Mutating a nanobody against a Stentor truncated hemoglobin

The target was the group 1 truncated hemoglobin of Stentor coeruleus.

Target sequence: MSVFERVGGTPAVTALIDNFYVKIMASPLVTPTFAGRDIAAIKAHSVAYFSSALGSGVAYEGRTILQSHTGLGVTEEQYNAVAAMLVATMNEMNIPADIQDAIVGVATSIKAEIVGH

Starting nanobody, numbered sequentially: QVQLQESGGGLVQAGGSLRLSCAASGSKTRFRYMGWYRQAPGKEREQVAGISRSGITLYADSVKGRFTISRDNDTVYLQMNSLKPEDTAVYYCAAFQYYRRDGVSLDIYWGQGTQVTVSS

Here is the predicted structure of the unmutated complex.
């Protein structure tokens, strides 16, 4: 059974991303990076990316992580703050710790393509 | 100081098998997630497989059913079966640690890589 199925499939990943973005949009450290952007579209791409990475069986067909973050100037401090928000969201949703580790692993594996571009 | 050492790469014929190993040292607590990544010339590095501290596994679609990741504490293995020429790449081990202390700190450590070459 894939991590995607174990976490609860598309509804669960959508809820995770929705709750995660509530924290993001409340953070003065990171909200300027999102100024003028289509948040709903960003969330939809995030749901698709994480669903694919967790084993949904549906390929992610969007831009590469590097392509989507080039020109944003994301700092390591901003990235780590966002990671903390993801962990906090997963804790609030009572996602089991072993599933959280897999999700954090996915997020961490793309850090180099996000920070400093 | 955390250090990761890969081994087990080499030249193999298509349809053959290899087993990669990566020993991580220098951490007081077990890494929360470990994985194998690969990079072919001119391409971005991609995740091949990952495994959590509790044994939850992830696989790239391209290797599912052919590769198996496993873990013994902070030593991670990748059993690669039914190898294809498109599996040719440098394979990197990675280990991930995080904890909450005055904020979240995400630490990622990479090995130096081991070459896997699959000939037809």
């Amino acid at each position: 059974m894939s991590v995607f199925e174990r976490v609860g499939g598309t509804p669960a990943v959508t809820a995770l991303i929705d709750n995660f973005y509530v924290k993001i949009m409340a953070s003065p450290l990171v909200t300027p990076t999102f100024a003028g952007r289509d948040i709903a579209a960003i969330k939809a791409h995030s749901v698709a990316y994480f669903s694919s990475a967790l084993g949904s069986g549906v390929a992610y067909e969007g831009r590469t992580i590097l392509q989507s973050h080039t020109g944003l100037g994301v700092t390591e401090e901003q990235y780590n703050a966002v990671a903390a928000m993801l962990v906090a969201t997963m804790n609030e949703m009572n996602i089991p710790a072993d599933i959280q580790d897999a999700i954090v692993g996915v997020a961490t594996s793309i850090k180099a393509e996000i920070v400093g571009h | 100081q955390v250090q990761l050492q890969e081994s087990g790469g080499g030249l193999v014929q298509a349809g053959g098998s290899l087993r990669l190993s990566c020993a991580a040292s220098g951490s007081k607590t077990r890494f929360r997630y470990m994985g194998w990544y690969r990079q072919a010339p001119g391409k971005e590095r991609e995740q091949v497989a990952g495994i959590s501290r509790s044994g939850i596994t992830l696989y790239a679609d391209s290797v599912k059913g052919r590769f198996t990741i496993s873990r013994d504490n902070d030593t991670v293995y990748l059993q690669m079966n039914s190898l294809k020429p498109e599996d040719t790449a440098v394979y990197y081990c990675a280990a991930f640690q995080y904890y909450r202390r005055d904020g979240v700190s995400l630490d990622i450590y990479w090995g130096q890589g081991t070459q896997v070459t699959v000939s037809s």

All structures and binding outcomes here were predicted by computation, not measured.

Trial 1 was Y33F+F96V. In CDR1, Y33 lay against target A102 and G105, while F96 in CDR3 touched target T108 and S109. The variant was a keeper, predicted to bind better than the start, and became the current lead. F33 kept the same partners, suggesting that this patch needed no hydroxyl. V96 retained only T108, and binder I108 gained target K111. Neither mutation could be credited alone.

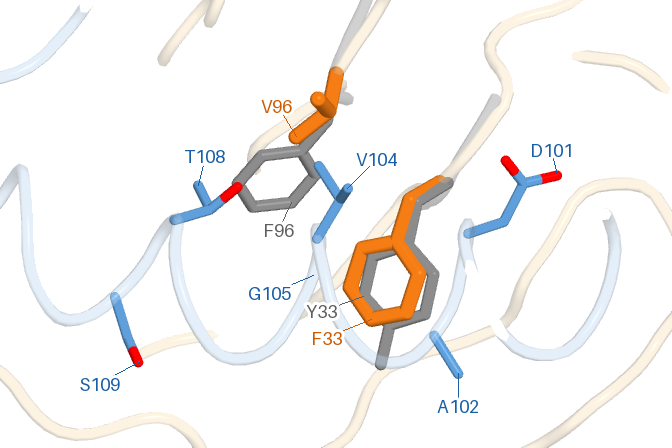
Y33F+F96V near target A102, G105, T108 and S109, with old side chains gray, new ones orange and target residues blue. In every panel, a dashed line is a polar contact in that particular model; the discussion ignores those that don't recur across predictions.

Trial 2 was Y98F. This CDR3 tyrosine hydrogen-bonded to target D101 and rested on target V104. In simulations, the variant was predicted to bind far less favorably than the current lead. No reliable pose emerged. Only the hydroxyl had been removed, so its bond to the aspartate was probably an anchor.

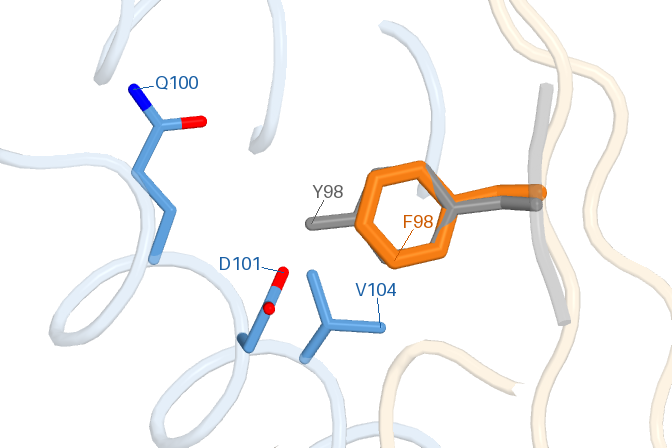
Y98F with target Q100, D101 and V104.

Trial 3, L58F+Y98R, changed that tyrosine along with CDR2's L58, which nestled against target V3, L54 and A102. This form was predicted to grip much less tightly, and its placement was uncertain. Arginine can pair with aspartate but lacks tyrosine's ring, while phenylalanine may have crowded the leucine's site. Either could have been responsible.

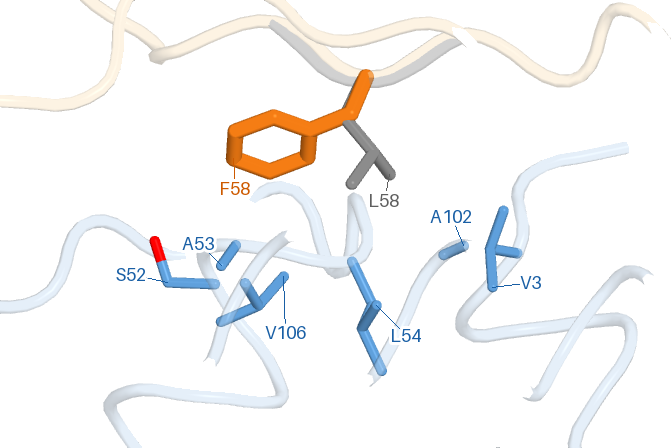
L58F, laid onto the earlier design's pose, near target V3, L54 and A102.

Trial 4 was F33L+L58I. F33 covered target A102 and G105, and L58 met target V3, L54 and A102. The computed call was worse, with no dependable pose. Both replacements were hydrophobic, hinting that shape mattered at one or both sites: leucine lacks a flat face, and isoleucine branches nearer the backbone.

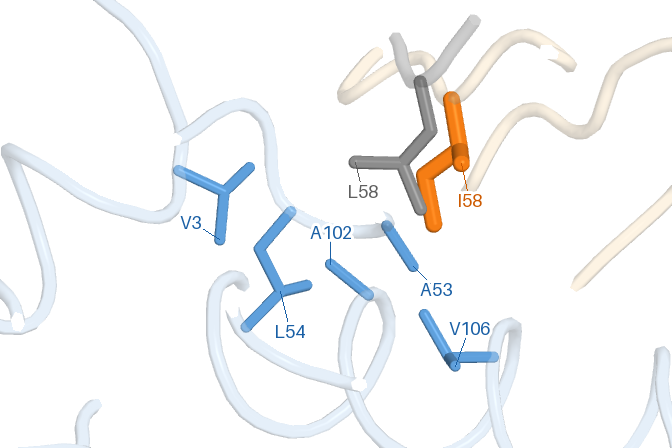
L58I near target V3, L54 and A102.

Trial 5 was R32K+L58F. R32 in CDR1 formed a salt bridge with target D101, and L58 occupied its nonpolar patch. Predicted binding was badly impaired, and the complex could not be modelled with confidence. Lysine preserved the charge, and both L58F variants had fared poorly, so suspicion fell on the phenylalanine, though it was not isolated.

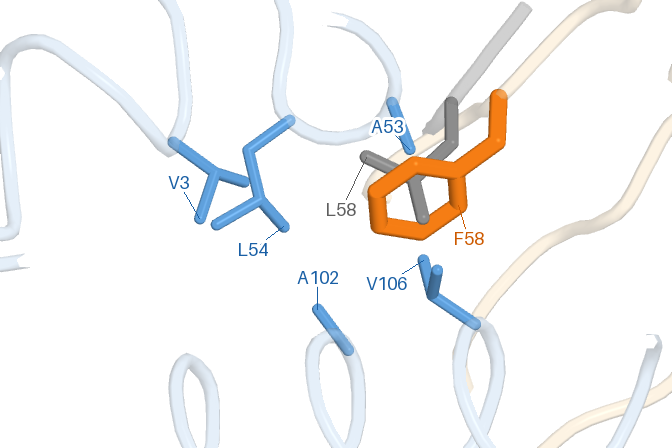
L58F beside target V3, A53, L54 and A102.

Trial 6 was V104R+I108F, both in CDR3. Binder V104 touched target A84 and V87, and binder I108 touched target T108 and K111. The variant was dropped, as it was predicted to bind worse. R104 made no lasting contact, and F108 traded K111 for target S109. A long, charged side chain probably suited the small nonpolar patch poorly, though the ring may also have contributed.

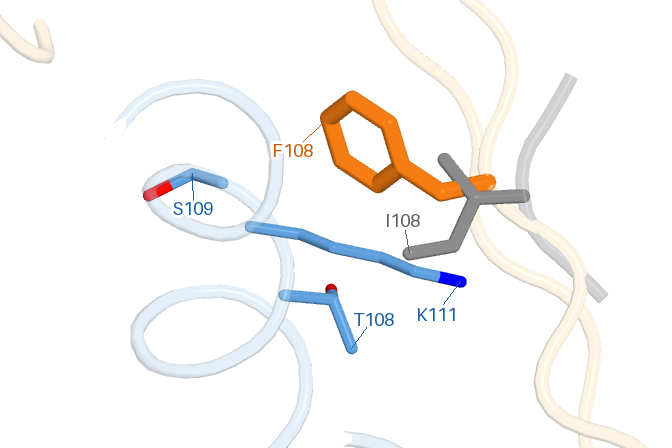
I108F with target T108, S109 and K111.

Trial 7 was I56K+Y98W+R100H. I56 in CDR2 leaned on target D98, while in CDR3, Y98 and R100 hydrogen-bonded to target D101 and N91, respectively. The simulated complex was predicted to be far less favorable than the current lead's and had no trustworthy pose. Losing the tyrosine hydroxyl again could have sufficed, leaving the other mutations' effects unknown.

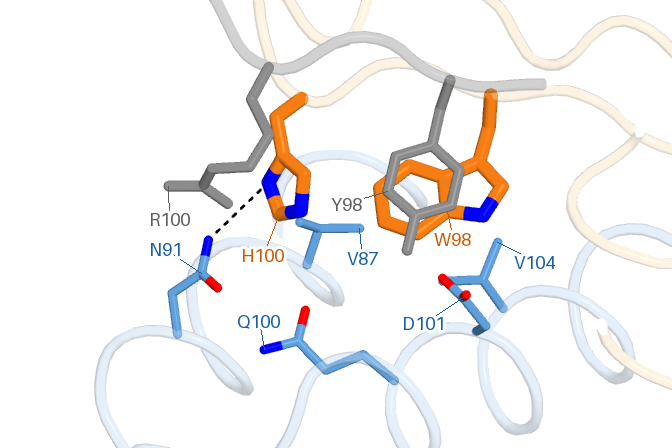
Y98W+R100H near target V87, N91, D101 and V104.

Trial 8 was I108L, at the binder residue lying against target T108 and K111. This form was expected to grip about as tightly as the current lead and was not retained. Leucine kept both contacts, so the site apparently accepted either branching pattern.

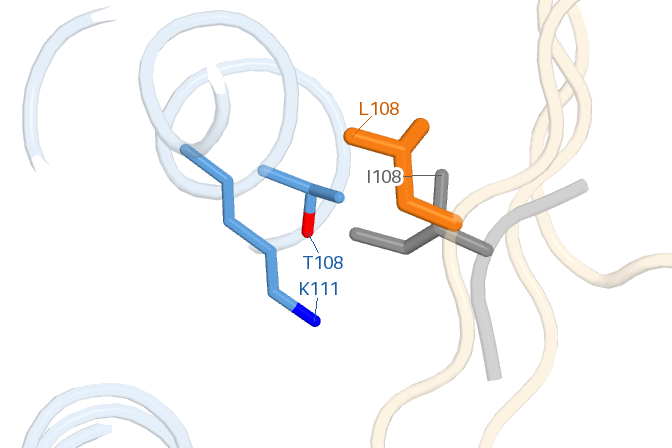
I108L with target T108 and K111.

Trial 9 was F33N+R100K+I108V. In the binder, F33 touched target A102 and G105, R100 bonded to target N91, and I108 met target T108 and K111. The predicted call was far worse, and no convincing pose was found. A small polar residue at 33 plausibly left the target's helix poorly covered, but the other mutations could have shared the blame.

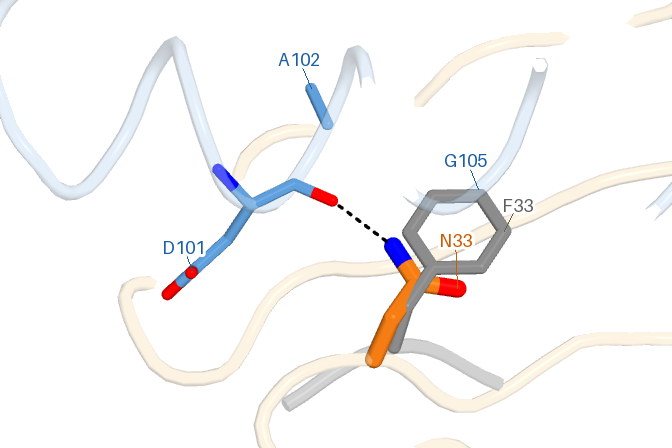
F33N near target D101, A102 and G105.

Trial 10 was L106F. This CDR3 leucine contacted target Y79 and A83. Predicted binding was essentially unchanged, and the current lead stood. The ring kept both partners and reached target V104, suggesting room for extra bulk but little reward for it.

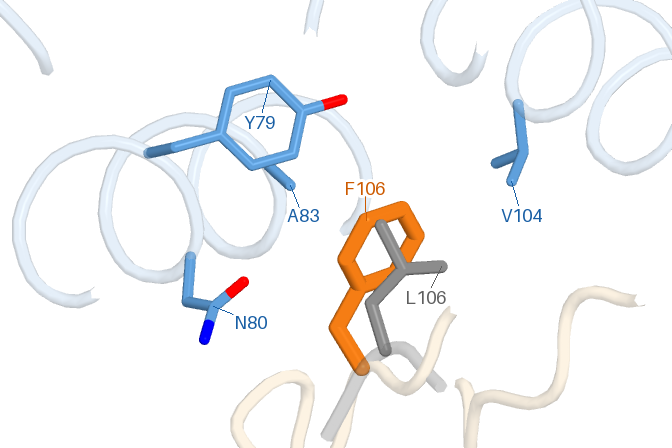
L106F among target Y79, A83 and V104.

Trial 11 was S52T, at a CDR2 serine that only grazed target D101. It was a keeper, predicted to bind better, and became the current lead. T52 sat against target D101 and A102, although binder I108 lost target K111. The added methyl probably filled a small gap while preserving the hydroxyl.

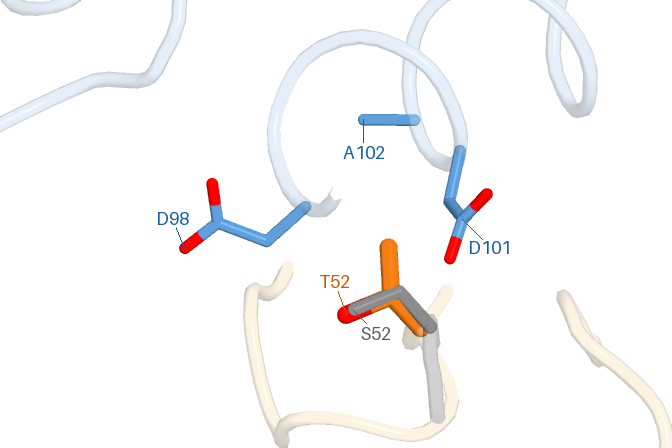
S52T with target D98, D101 and A102.

Trial 12 was S54G+I56L+I108L. In CDR2, S54 brushed target D98 and I56 touched target R6 and D98, while binder I108 rested on target T108. In simulations, the variant was predicted to bind more favorably, and it took over as the current lead. L56 added target V3 and I99, G54 had no persistent contact, and L108 kept T108. Since I108L had been neutral earlier, the CDR2 pair was the likelier cause, perhaps through wider hydrophobic packing or a more accommodating turn.

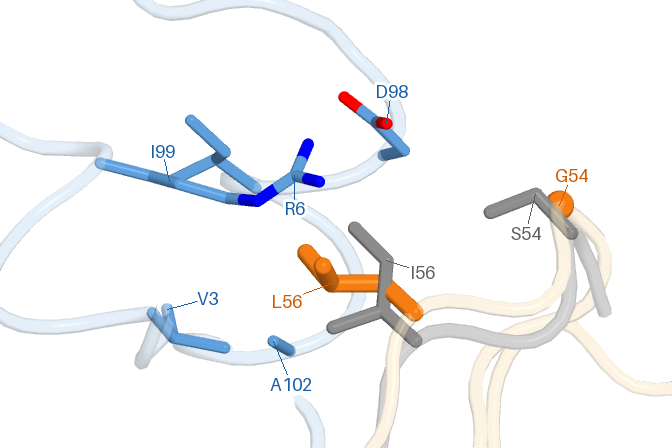
I56L+S54G near target V3, R6, D98 and I99.

Trial 13 was R32N+G103P. R32 held its salt bridge to target D101, whereas G103 in CDR3 had no stable partner. This form was predicted to grip about as tightly and was set aside. N32 hydrogen-bonded to D101, so a neutral donor could apparently stand in for the charge. P103 met target A84 and V87, and binder L106 and L108 picked up target T108 and K111, respectively, all without a net gain.

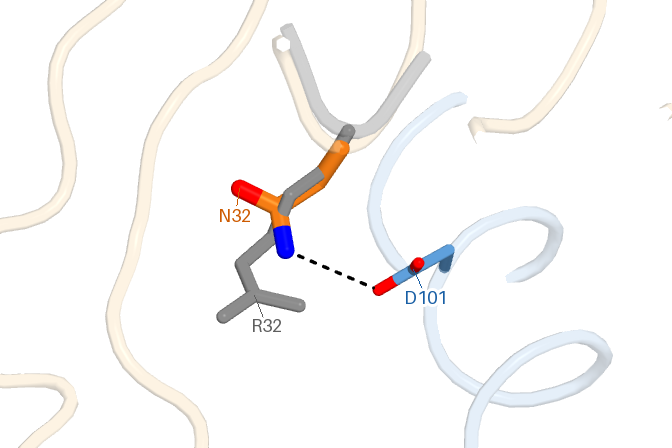
R32N with target D101.

Trial 14 was L58Y, replacing the leucine against target V3 and L54. The computed call was far worse, with no credible pose. This single mutation, together with the L58F and L58I variants, suggested a snug site suited to leucine's size and shape.

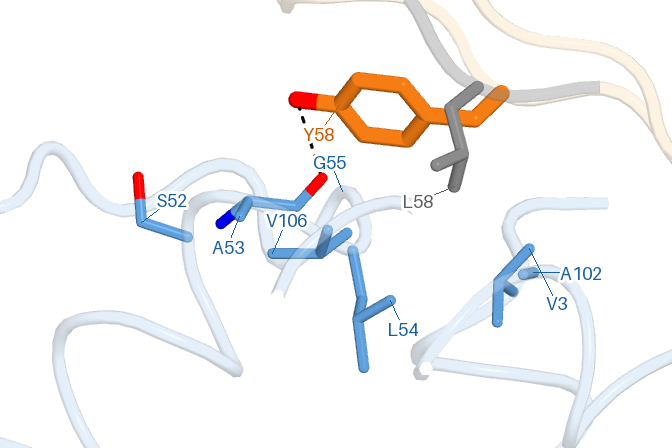
L58Y near target V3, A53, L54 and A102.

Trial 15 was R101G+L106I in CDR3. R101 had no consistent target contact, and L106 touched target A83. Predicted binding was about unchanged, so the current lead stayed. G101 likewise had no steady partner. I106 added target V104 and T108, but binder V96 and L108 both lost T108, so packing seemed merely redistributed.

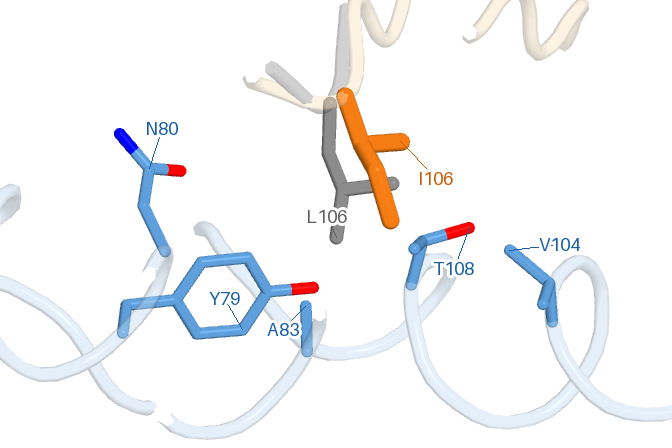
L106I with target A83, V104 and T108.

Trial 16 was R32N+Y99D+G103P+L106I. R32 was salt-bridged to target D101 and L106 touched target A83, while CDR3's Y99 and G103 had no regular contacts. The variant was a keeper, predicted to bind better than the current lead. N32 hydrogen-bonded to D101, P103 lay on target A84 and V87, and I106 spanned target A83 and V104. D99, the only mutation not seen in earlier neutral variants, made no steady contact. The contacts therefore did not explain the gain, which may have depended on the combination.

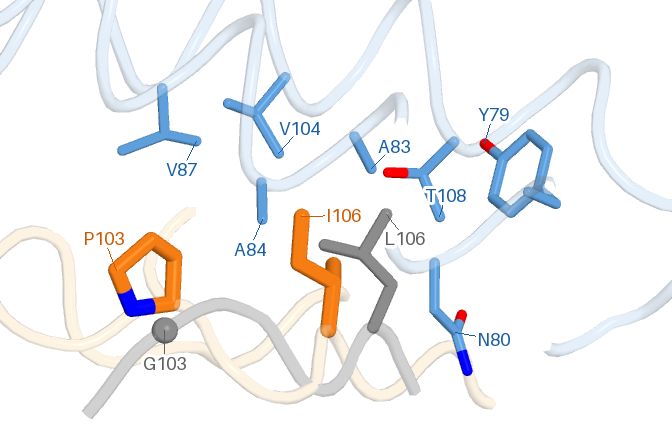
L106I+G103P near target A83, A84, V87 and V104.

The trial 16 design was the best overall, predicted to bind far better than the start and with a confidently modelled interface. It carried R32N+Y33F+S52T+S54G+I56L+F96V+Y99D+G103P+L106I+I108L.

Final sequence: QVQLQESGGGLVQAGGSLRLSCAASGSKTRFNFMGWYRQAPGKEREQVAGITRGGLTLYADSVKGRFTISRDNDTVYLQMNSLKPEDTAVYYCAAVQYDRRDPVSIDLYWGQGTQVTVSS

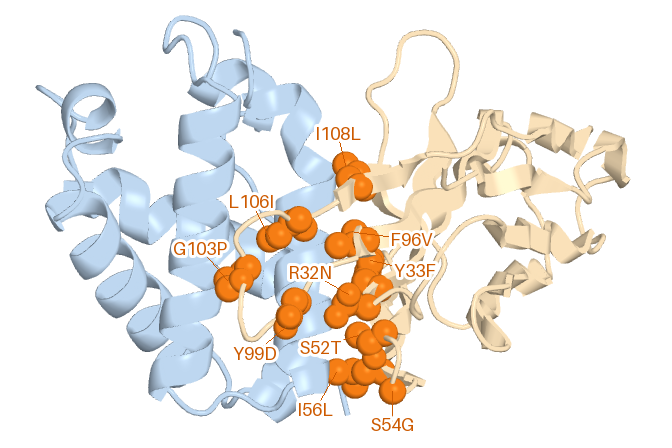
The final complex, with the target pale blue, the binder pale orange and side chains that differ from the start as orange spheres.

The predictions favored a binder that combined close-fitting nonpolar side chains with hydrogen bonds to the target's helical aspartates. Target D101 was served by binder Y98, whose hydroxyl appeared crucial, and by arginine or asparagine at binder 32. In the final model, target D98 bonded to binder T52 and the G54 backbone, and target N91 to the backbone of binder R100.

For packing, the predictions favored an aromatic ring at binder 33 over target A102 and G105, threonine at 52, and leucines at 56 and 58 around target V3. Binder V96 and framework Y37 covered target T108 and S109, while P103 and I106 covered target A83, A84, V87 and V104. Binder 106 and 108 tolerated some hydrophobic exchanges, though extra contacts alone did not ensure a gain. The clearest things to avoid were replacing Y98 and putting an aromatic ring at 58. Isoleucine at 58, nonaromatic residues at 33 and arginine at binder 104 also looked unfavorable, but were tested only alongside other mutations.